Designing a minibinder for a peptidase C39 domain

The target is a peptidase C39 domain-containing protein from Xenorhabdus.

Target sequence: MSDNLLAGLVLIAGYHGVNLDSQMIKQRFCDENGNVGVTQCLLAAKKNALYARVVKKKIERLKYIQLPALILNKDKSFFILLRAEEDKFLIYDIENKNTKVIDKEKFCNIYTEELLMVSSPKSQGASML

Starting binder: DDDDDDDDEEDERERRERYLRKTERLFQFLIFVFLLLNGGSISKEEAKEEAREILKAYEEAVRERER

Structure prediction before any mutation:
Amino acid sequence: MSDNLLAGLVLIAGYHGVNLDSQMIKQRFCDENGNVGVTQCLLAAKKNALYARVVKKKIERLKYIQLPALILNKDKSFFILLRAEEDKFLIYDIENKNTKVIDKEKFCNIYTEELLMVSSPKSQGASML
Amino acid sequence: DDDDDDDDEEDERERRERYLRKTERLFQFLIFVFLLLNGGSISKEEAKEEAREILKAYEEAVRERER
């Protein structure tokens, strides 16, 4: 199992100002095989004051959601979705440490229609805007 | 009839502001990611350059659709 999911969670949490300790999460929230999957990431996020949930969204809806978010790929890997337009998607490939712009056809071939959305009450603003 | 769909008159300003805000946040996120994942093995200037190239490539790809 790749560590892309946990690494992606740490990146998005950091974007929201939350410092997650990936080694602590691996030790405390791993499954019986020492793996940190979606369930373990949801639990770890909850314990660190993050709102995280898996949602089903059709590709046409992705331009309306709060980004960045983790997309769940058909091959059980994960990318961070950074921008979604009508026919173009900007993703961050965590393992290869690069970004890719892919068209809608290619995105449909990898996307399961599920993603992990992460947000934080703190990121709603330092003040009551 | 001189204007039949100008209900977006203030939306043009709002659309531009949202685009700029989203672009700035994406830029800062990319810089953050590059610095974090490379653990000081790249400079801030290198991270900024890479983030700019990514944004440029994305904007070019979107513009290709408009042709």

All structures here are modeled rather than measured, so every effect on binding is a prediction.

The first mutant is L37N. In the parent, meaning the best design so far, binder Leu37 sits in helix 1 against target Leu11. The mutant is predicted to bind more tightly and becomes the parent. Asn37 hydrogen-bonds to target Tyr92 and rests against target Lys97, polar neighbors that probably suit an amide better than a leucine.

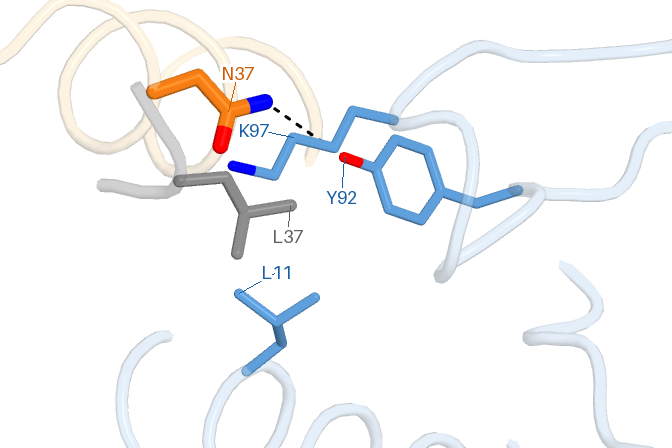
L37N with target Leu11, Tyr92 and Lys97; in close-ups the old side chain is gray, the new one orange and the target blue. These views use one predicted model apiece and draw its polar contacts as dashes; a bond that most other predictions lack is treated as absent in the text.

Q28Y/I54L/L55M changes both helices. Gln28 grazes target Tyr15, Ile54 in helix 2 lies on target Leu90 and Thr99, and Leu55 has no lasting contact. Predicted binding is far weaker, and the parent stays. The mutant has no reliable pose, so we cannot tell which mutation is responsible.

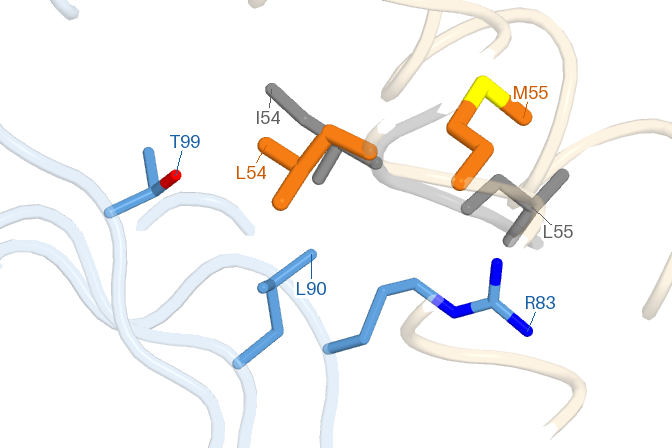
I54L and L55M with target Arg83, Leu90 and Thr99.

F29L alters a helix 1 residue nestled among target Ile12, Tyr15, Pro68, Ile80 and Leu82. Swap in leucine and the model gives a weaker binder, which is dropped. Leu29 no longer reaches target Ile12 or Ile80, suggesting that this hydrophobic pocket needs a larger side chain.

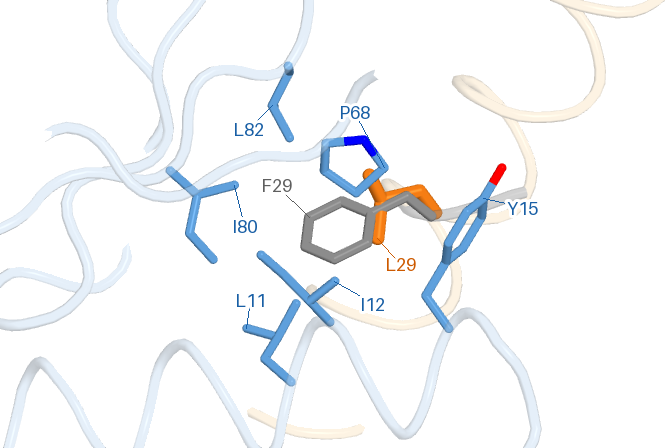
F29L with target Ile12, Tyr15, Pro68, Ile80 and Leu82.

D2F falls in the binder's N-terminal loop, where Asp2 has no regular partner. Predicted affinity is about the same, and the parent is retained. Phe2 finds no partner either, so the ring presumably has nothing to contribute.

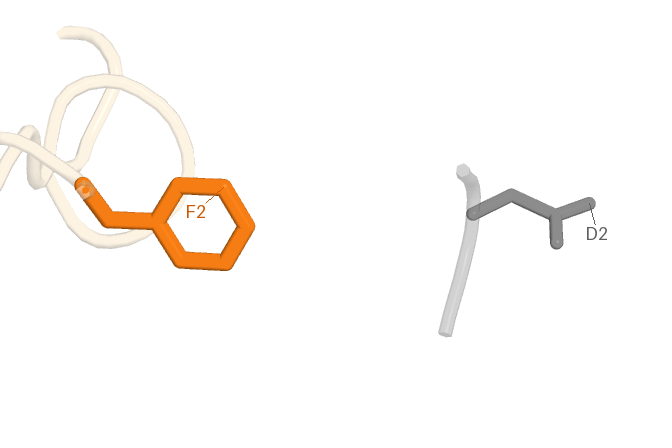
D2F, with the old binder laid onto the new pose and no target residue close enough to draw.

Next is K22L/L30Q/V62K. In helix 1, Lys22 hydrogen-bonds to the backbone of target Lys63, and Leu30 brushes target Leu82 and Thr99. In helix 2, Val62 contacts target Glu85 and Lys88. This mutant is likely far looser than the parent and is discarded. No dependable pose emerges, leaving the cause unresolved.

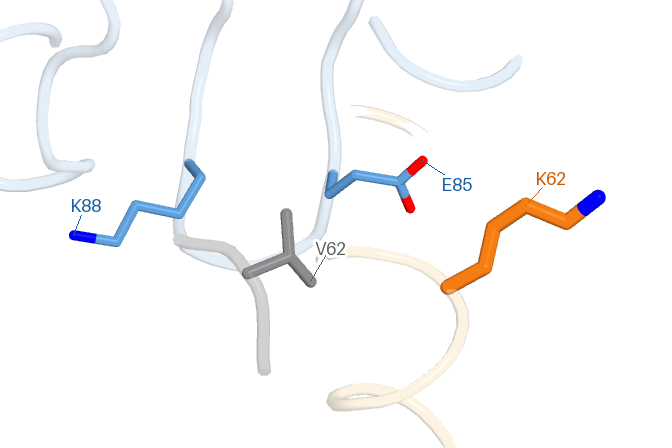
V62K, laid onto the earlier design's pose, with target Glu85 and Lys88.

In D4E/K22M/Q28R/R65S, Asp4 starts without a partner, Lys22 bonds to the target Lys63 backbone, Gln28 skims target Tyr15, and Arg65 in helix 2 forms a salt bridge with target Asp87. Modeled binding is stronger, making this the parent. Glu4 remains free, Met22 lightly touches the target around Lys63, Arg28 packs against target Tyr15, and Ser65 meets target Asp87 and Lys88. Added packing may outweigh the lost polar bonds, though no single mutation can be credited.

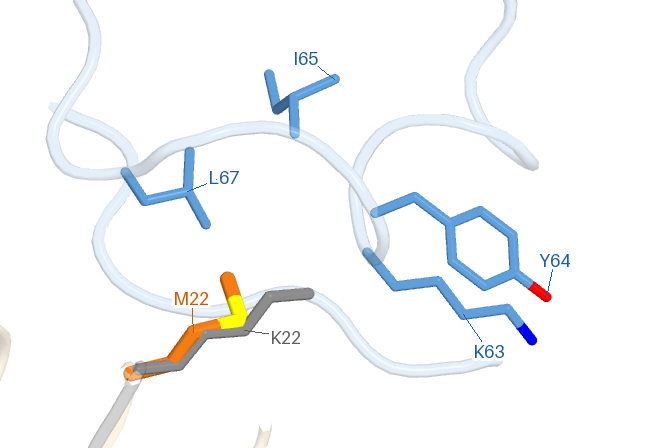
K22M with target Lys63, Tyr64, Ile65 and Leu67.

R25E/L26H/F29R/L30M rewrites the middle of helix 1. Arg25 touches target Gln66, Leu26 covers target Leu82, Arg83 and Leu90, Phe29 fills its pocket, and Leu30 is marginal. With these swapped in, we get a far weaker predicted binder and keep the parent. The pose moves, and of the new residues only Met30 holds contact, with target Tyr15 and Leu82. Polar groups at 26 and 29 probably suit this greasy surface poorly.

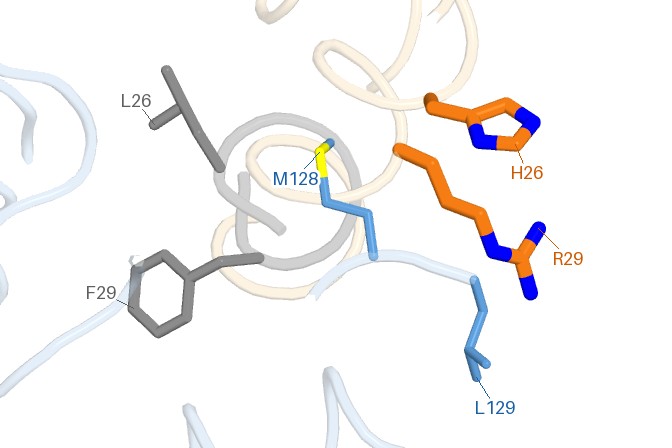
F29R and L26H with target Met128 and Leu129, the old binder laid onto the new pose.

D1N/D2F/D5F replaces loop aspartates that have no stable target contacts. The prediction is an affinity gain, and the mutant becomes the parent. Asn1 lies loosely near target Ser119, Phe2 packs against target Arg53 and Met117, and Phe5 against target Tyr64. Binder Arg18 also bonds to the target Lys63 backbone. Since D2F alone made no difference earlier, Phe2 seems to need the accompanying changes to reach the target.

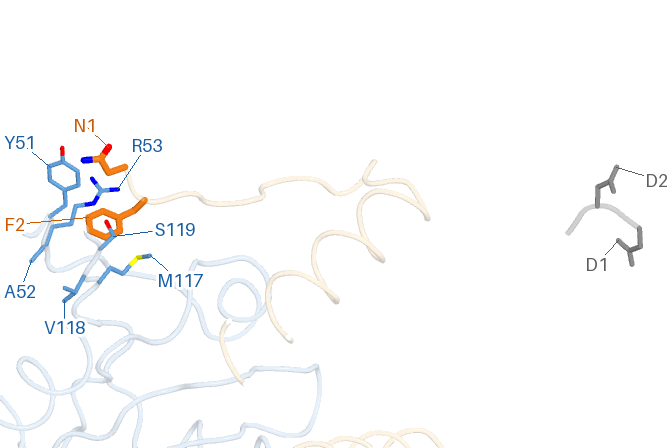
D2F and D1N with target Tyr51, Arg53, Met117 and Ser119, the old binder laid onto the new pose.

R28I changes the helix 1 arginine lying against target Tyr15. The mutant is predicted to be far looser and is set aside. Ile28 still touches that tyrosine, but binder Arg18 loses its backbone bond and binder Asn37 leaves target Lys97. The local contacts do not explain so large an effect.

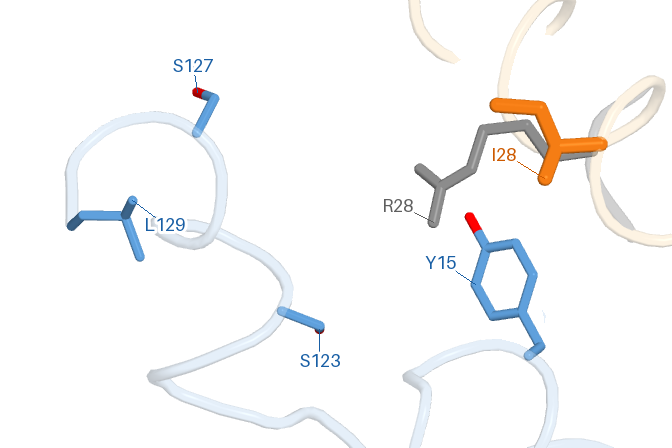
R28I with target Tyr15, Ser123, Ser127 and Leu129.

F5H/Y19H replaces the loop's Phe5, on target Tyr64, and helix 1's Tyr19, on target Arg83. Computed binding is weaker, so the parent stands. His5 loses contact, His19 only grazes the arginine, and binder Arg18 leaves target Lys63 and Tyr64. The smaller, more polar rings may pack less well at either site.

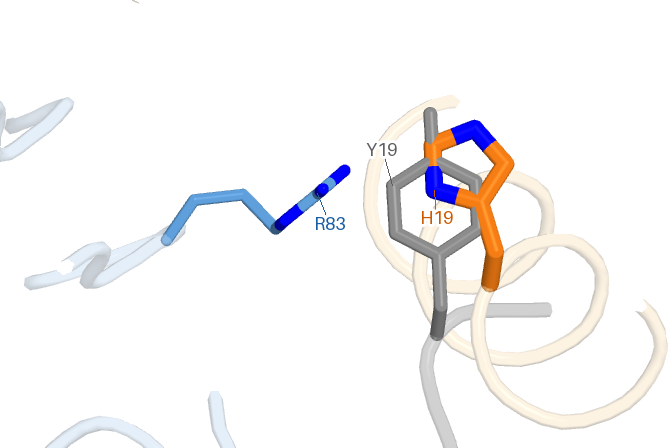
Y19H with target Arg83.

F5Q/F32M also replaces Phe5, along with Phe32, which lies in helix 1 over target Leu11, Gly14 and Tyr15. These swaps give a weaker predicted binder and are not kept. The pose shifts, Gln5 has no partner, and Met32 misses target Tyr15. Both replacements at position 5 lose target Tyr64, consistent with a preference for a hydrophobic ring, though neither is tested alone.

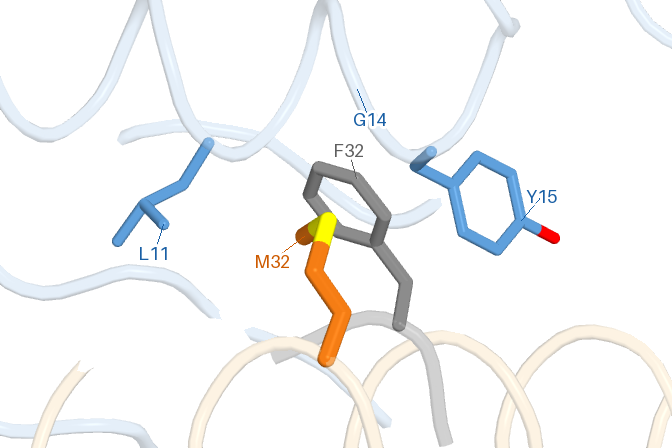
F32M with target Leu11, Gly14 and Tyr15.

In D7S/T23F, the loop's Asp7 initially brushes target Arg61, while Thr23 in helix 1 hydrogen-bonds to target Arg83. The model indicates a large affinity loss, and the parent remains. Ser7 is unengaged and Phe23 scarcely meets the arginine. Removing the hydroxyl that made the bond is a plausible cause.

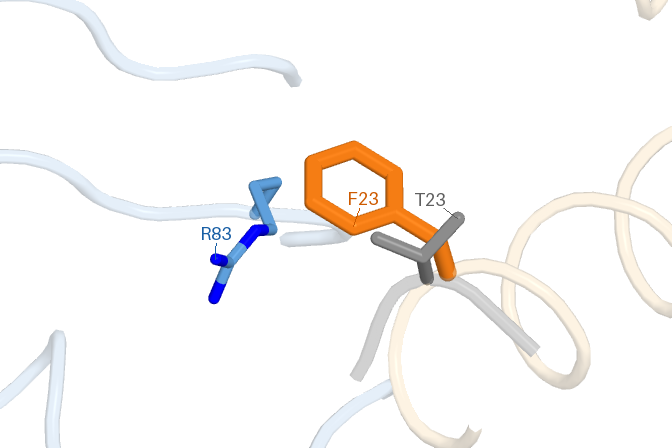
T23F with target Arg83.

D3E/D7G changes loop residues that only skim the target, Asp3 at Tyr64 and Asp7 at Arg61. The mutant is likely tighter and becomes the parent. The backbone of Glu3 hydrogen-bonds to target Gln66, and Gly7 grazes target Tyr64. Binder Asn1 gains a backbone bond to target Ser119, and binder Glu4 meets target Ile65. Glycine's flexibility may help the loop settle, but the mutations cannot be separated.

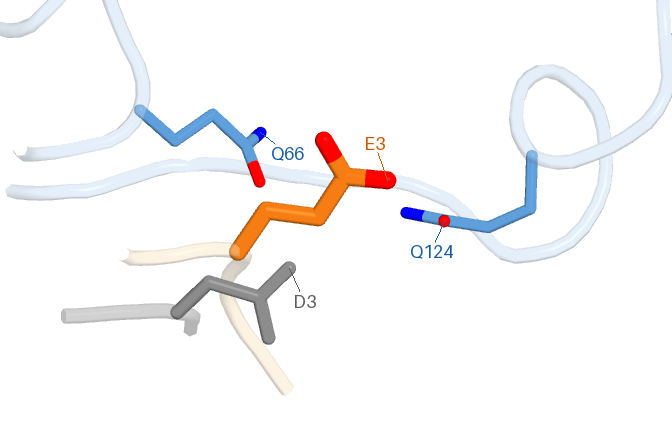
D3E with target Gln66 and Gln124.

Y19S removes a ring that now only brushes target Arg83. Modeled binding is far weaker, and the parent is kept. Ser19 has no partner, and the binder loop loses backbone bonds to target Ser119 and Arg61. Tyrosine's light contact cannot readily explain this; perhaps its bulk helps position the binder.

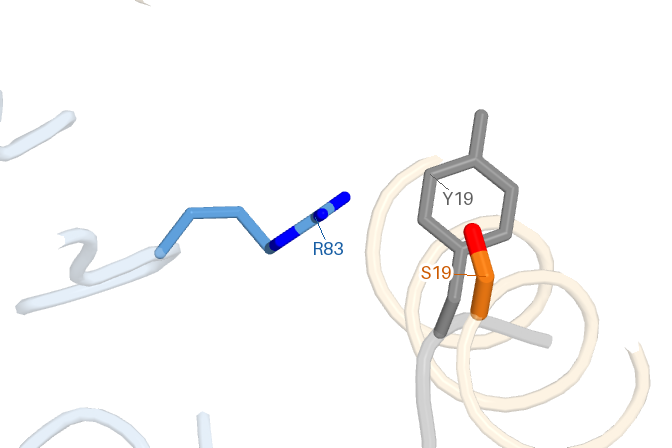
Y19S with target Arg83.

In D6S/F32M/S65A, Asp6 starts with a backbone bond to target Arg61, Phe32 covers target Leu11, Gly14 and Tyr15, and Ser65 touches target Asp87 and Lys88. Make these swaps and the predicted binder is far weaker, so they are dropped. Ala65 keeps its contacts, but Ser6 disengages and Met32 retains only target Leu11. The pose shifts and the loop loses bonds to target Gln66 and Ser119, pointing tentatively to positions 6 and 32.

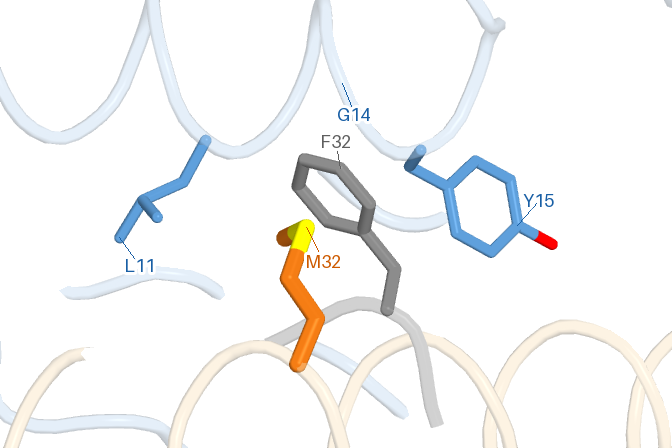
F32M with target Leu11, Gly14 and Tyr15.

Y19S/T23S/F32M alters Tyr19 near target Arg83, Thr23 bonded to it, and Phe32 on the target Leu11 patch. A large affinity loss is predicted, and the parent stays. In a shifted pose, Ser19 is free, Ser23 loses the hydrogen bond, and Met32 touches only target Leu11. Y19S alone was very costly, so it could account for the result.

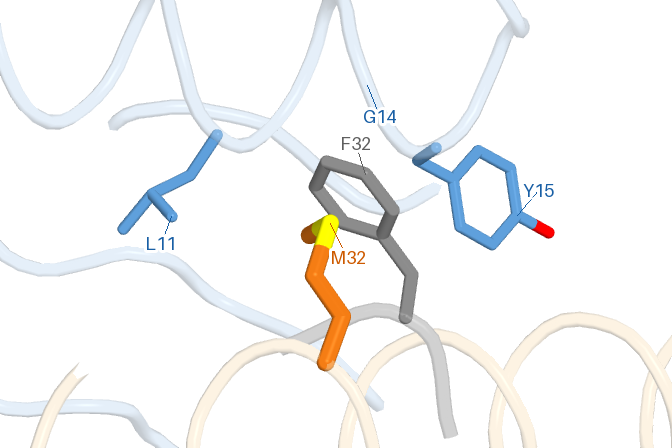
F32M with target Leu11, Gly14 and Tyr15.

Y19S/T23S changes the same pair beside target Arg83 while keeping Phe32. It is likely far looser than the parent and is not adopted. Both serines merely graze the arginine, the pose moves, and binder Phe2 leaves target Tyr51 and Arg53. A new salt bridge from binder Glu9 to target Lys57 apparently cannot compensate. The loss therefore does not require F32M.

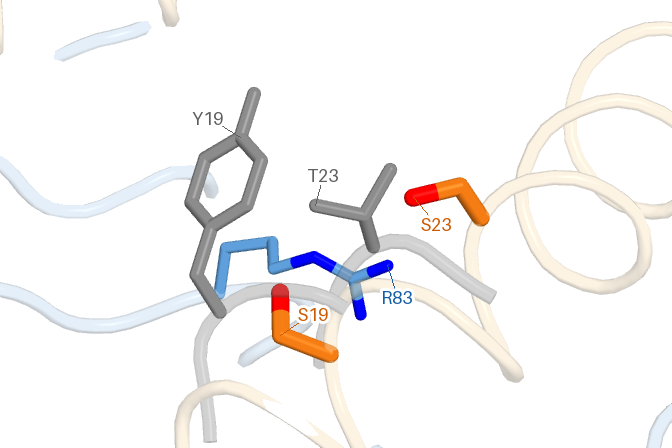
T23S and Y19S with target Arg83.

The best design overall is the D3E/D7G mutant, which also carries L37N, D4E/K22M/Q28R/R65S and D1N/D2F/D5F. It is predicted to bind far better than the starting design, with a confidently modeled interface.

Final binder: NFEEFDGDEEDERERRERYLRMTERLFRFLIFVFLLNNGGSISKEEAKEEAREILKAYEEAVRESER

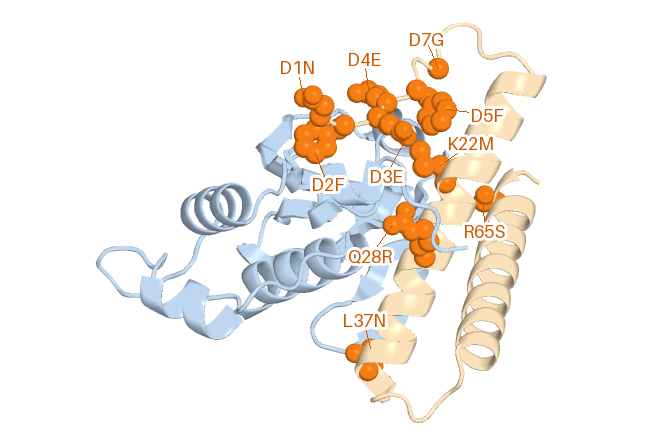
The final complex, with the target pale blue, the binder pale orange and side chains that differ from the start as orange spheres.

The predictions favor a hydrophobic face on helix 1: Phe29 in the target pocket around Pro68, Ile80 and Leu82, Leu26 on target Leu82 and Leu90, and Phe32 over target Leu11, Gly14 and Tyr15. Around it they favor binder Thr23 bonding to target Arg83, Asn37 bonding to target Tyr92, Arg28 along target Tyr15, and a bulky Tyr19. In helix 2, Ile54 and Tyr58 pack around target Leu90, although neither is tested alone.

They also favor an engaged N-terminal loop, with binder Phe2 near target Arg53 and Met117, Phe5 on target Tyr64, Glu4 pairing with target Lys57 and Arg61, and backbone bonds to target Arg61, Tyr64, Gln66 and Ser119. The clearest things to avoid are leucine at 29, isoleucine at 28 and serine at 19. Combined mutants also argue, less directly, against polar side chains at 5, 26 and 29, and against replacing Thr23 or Phe32.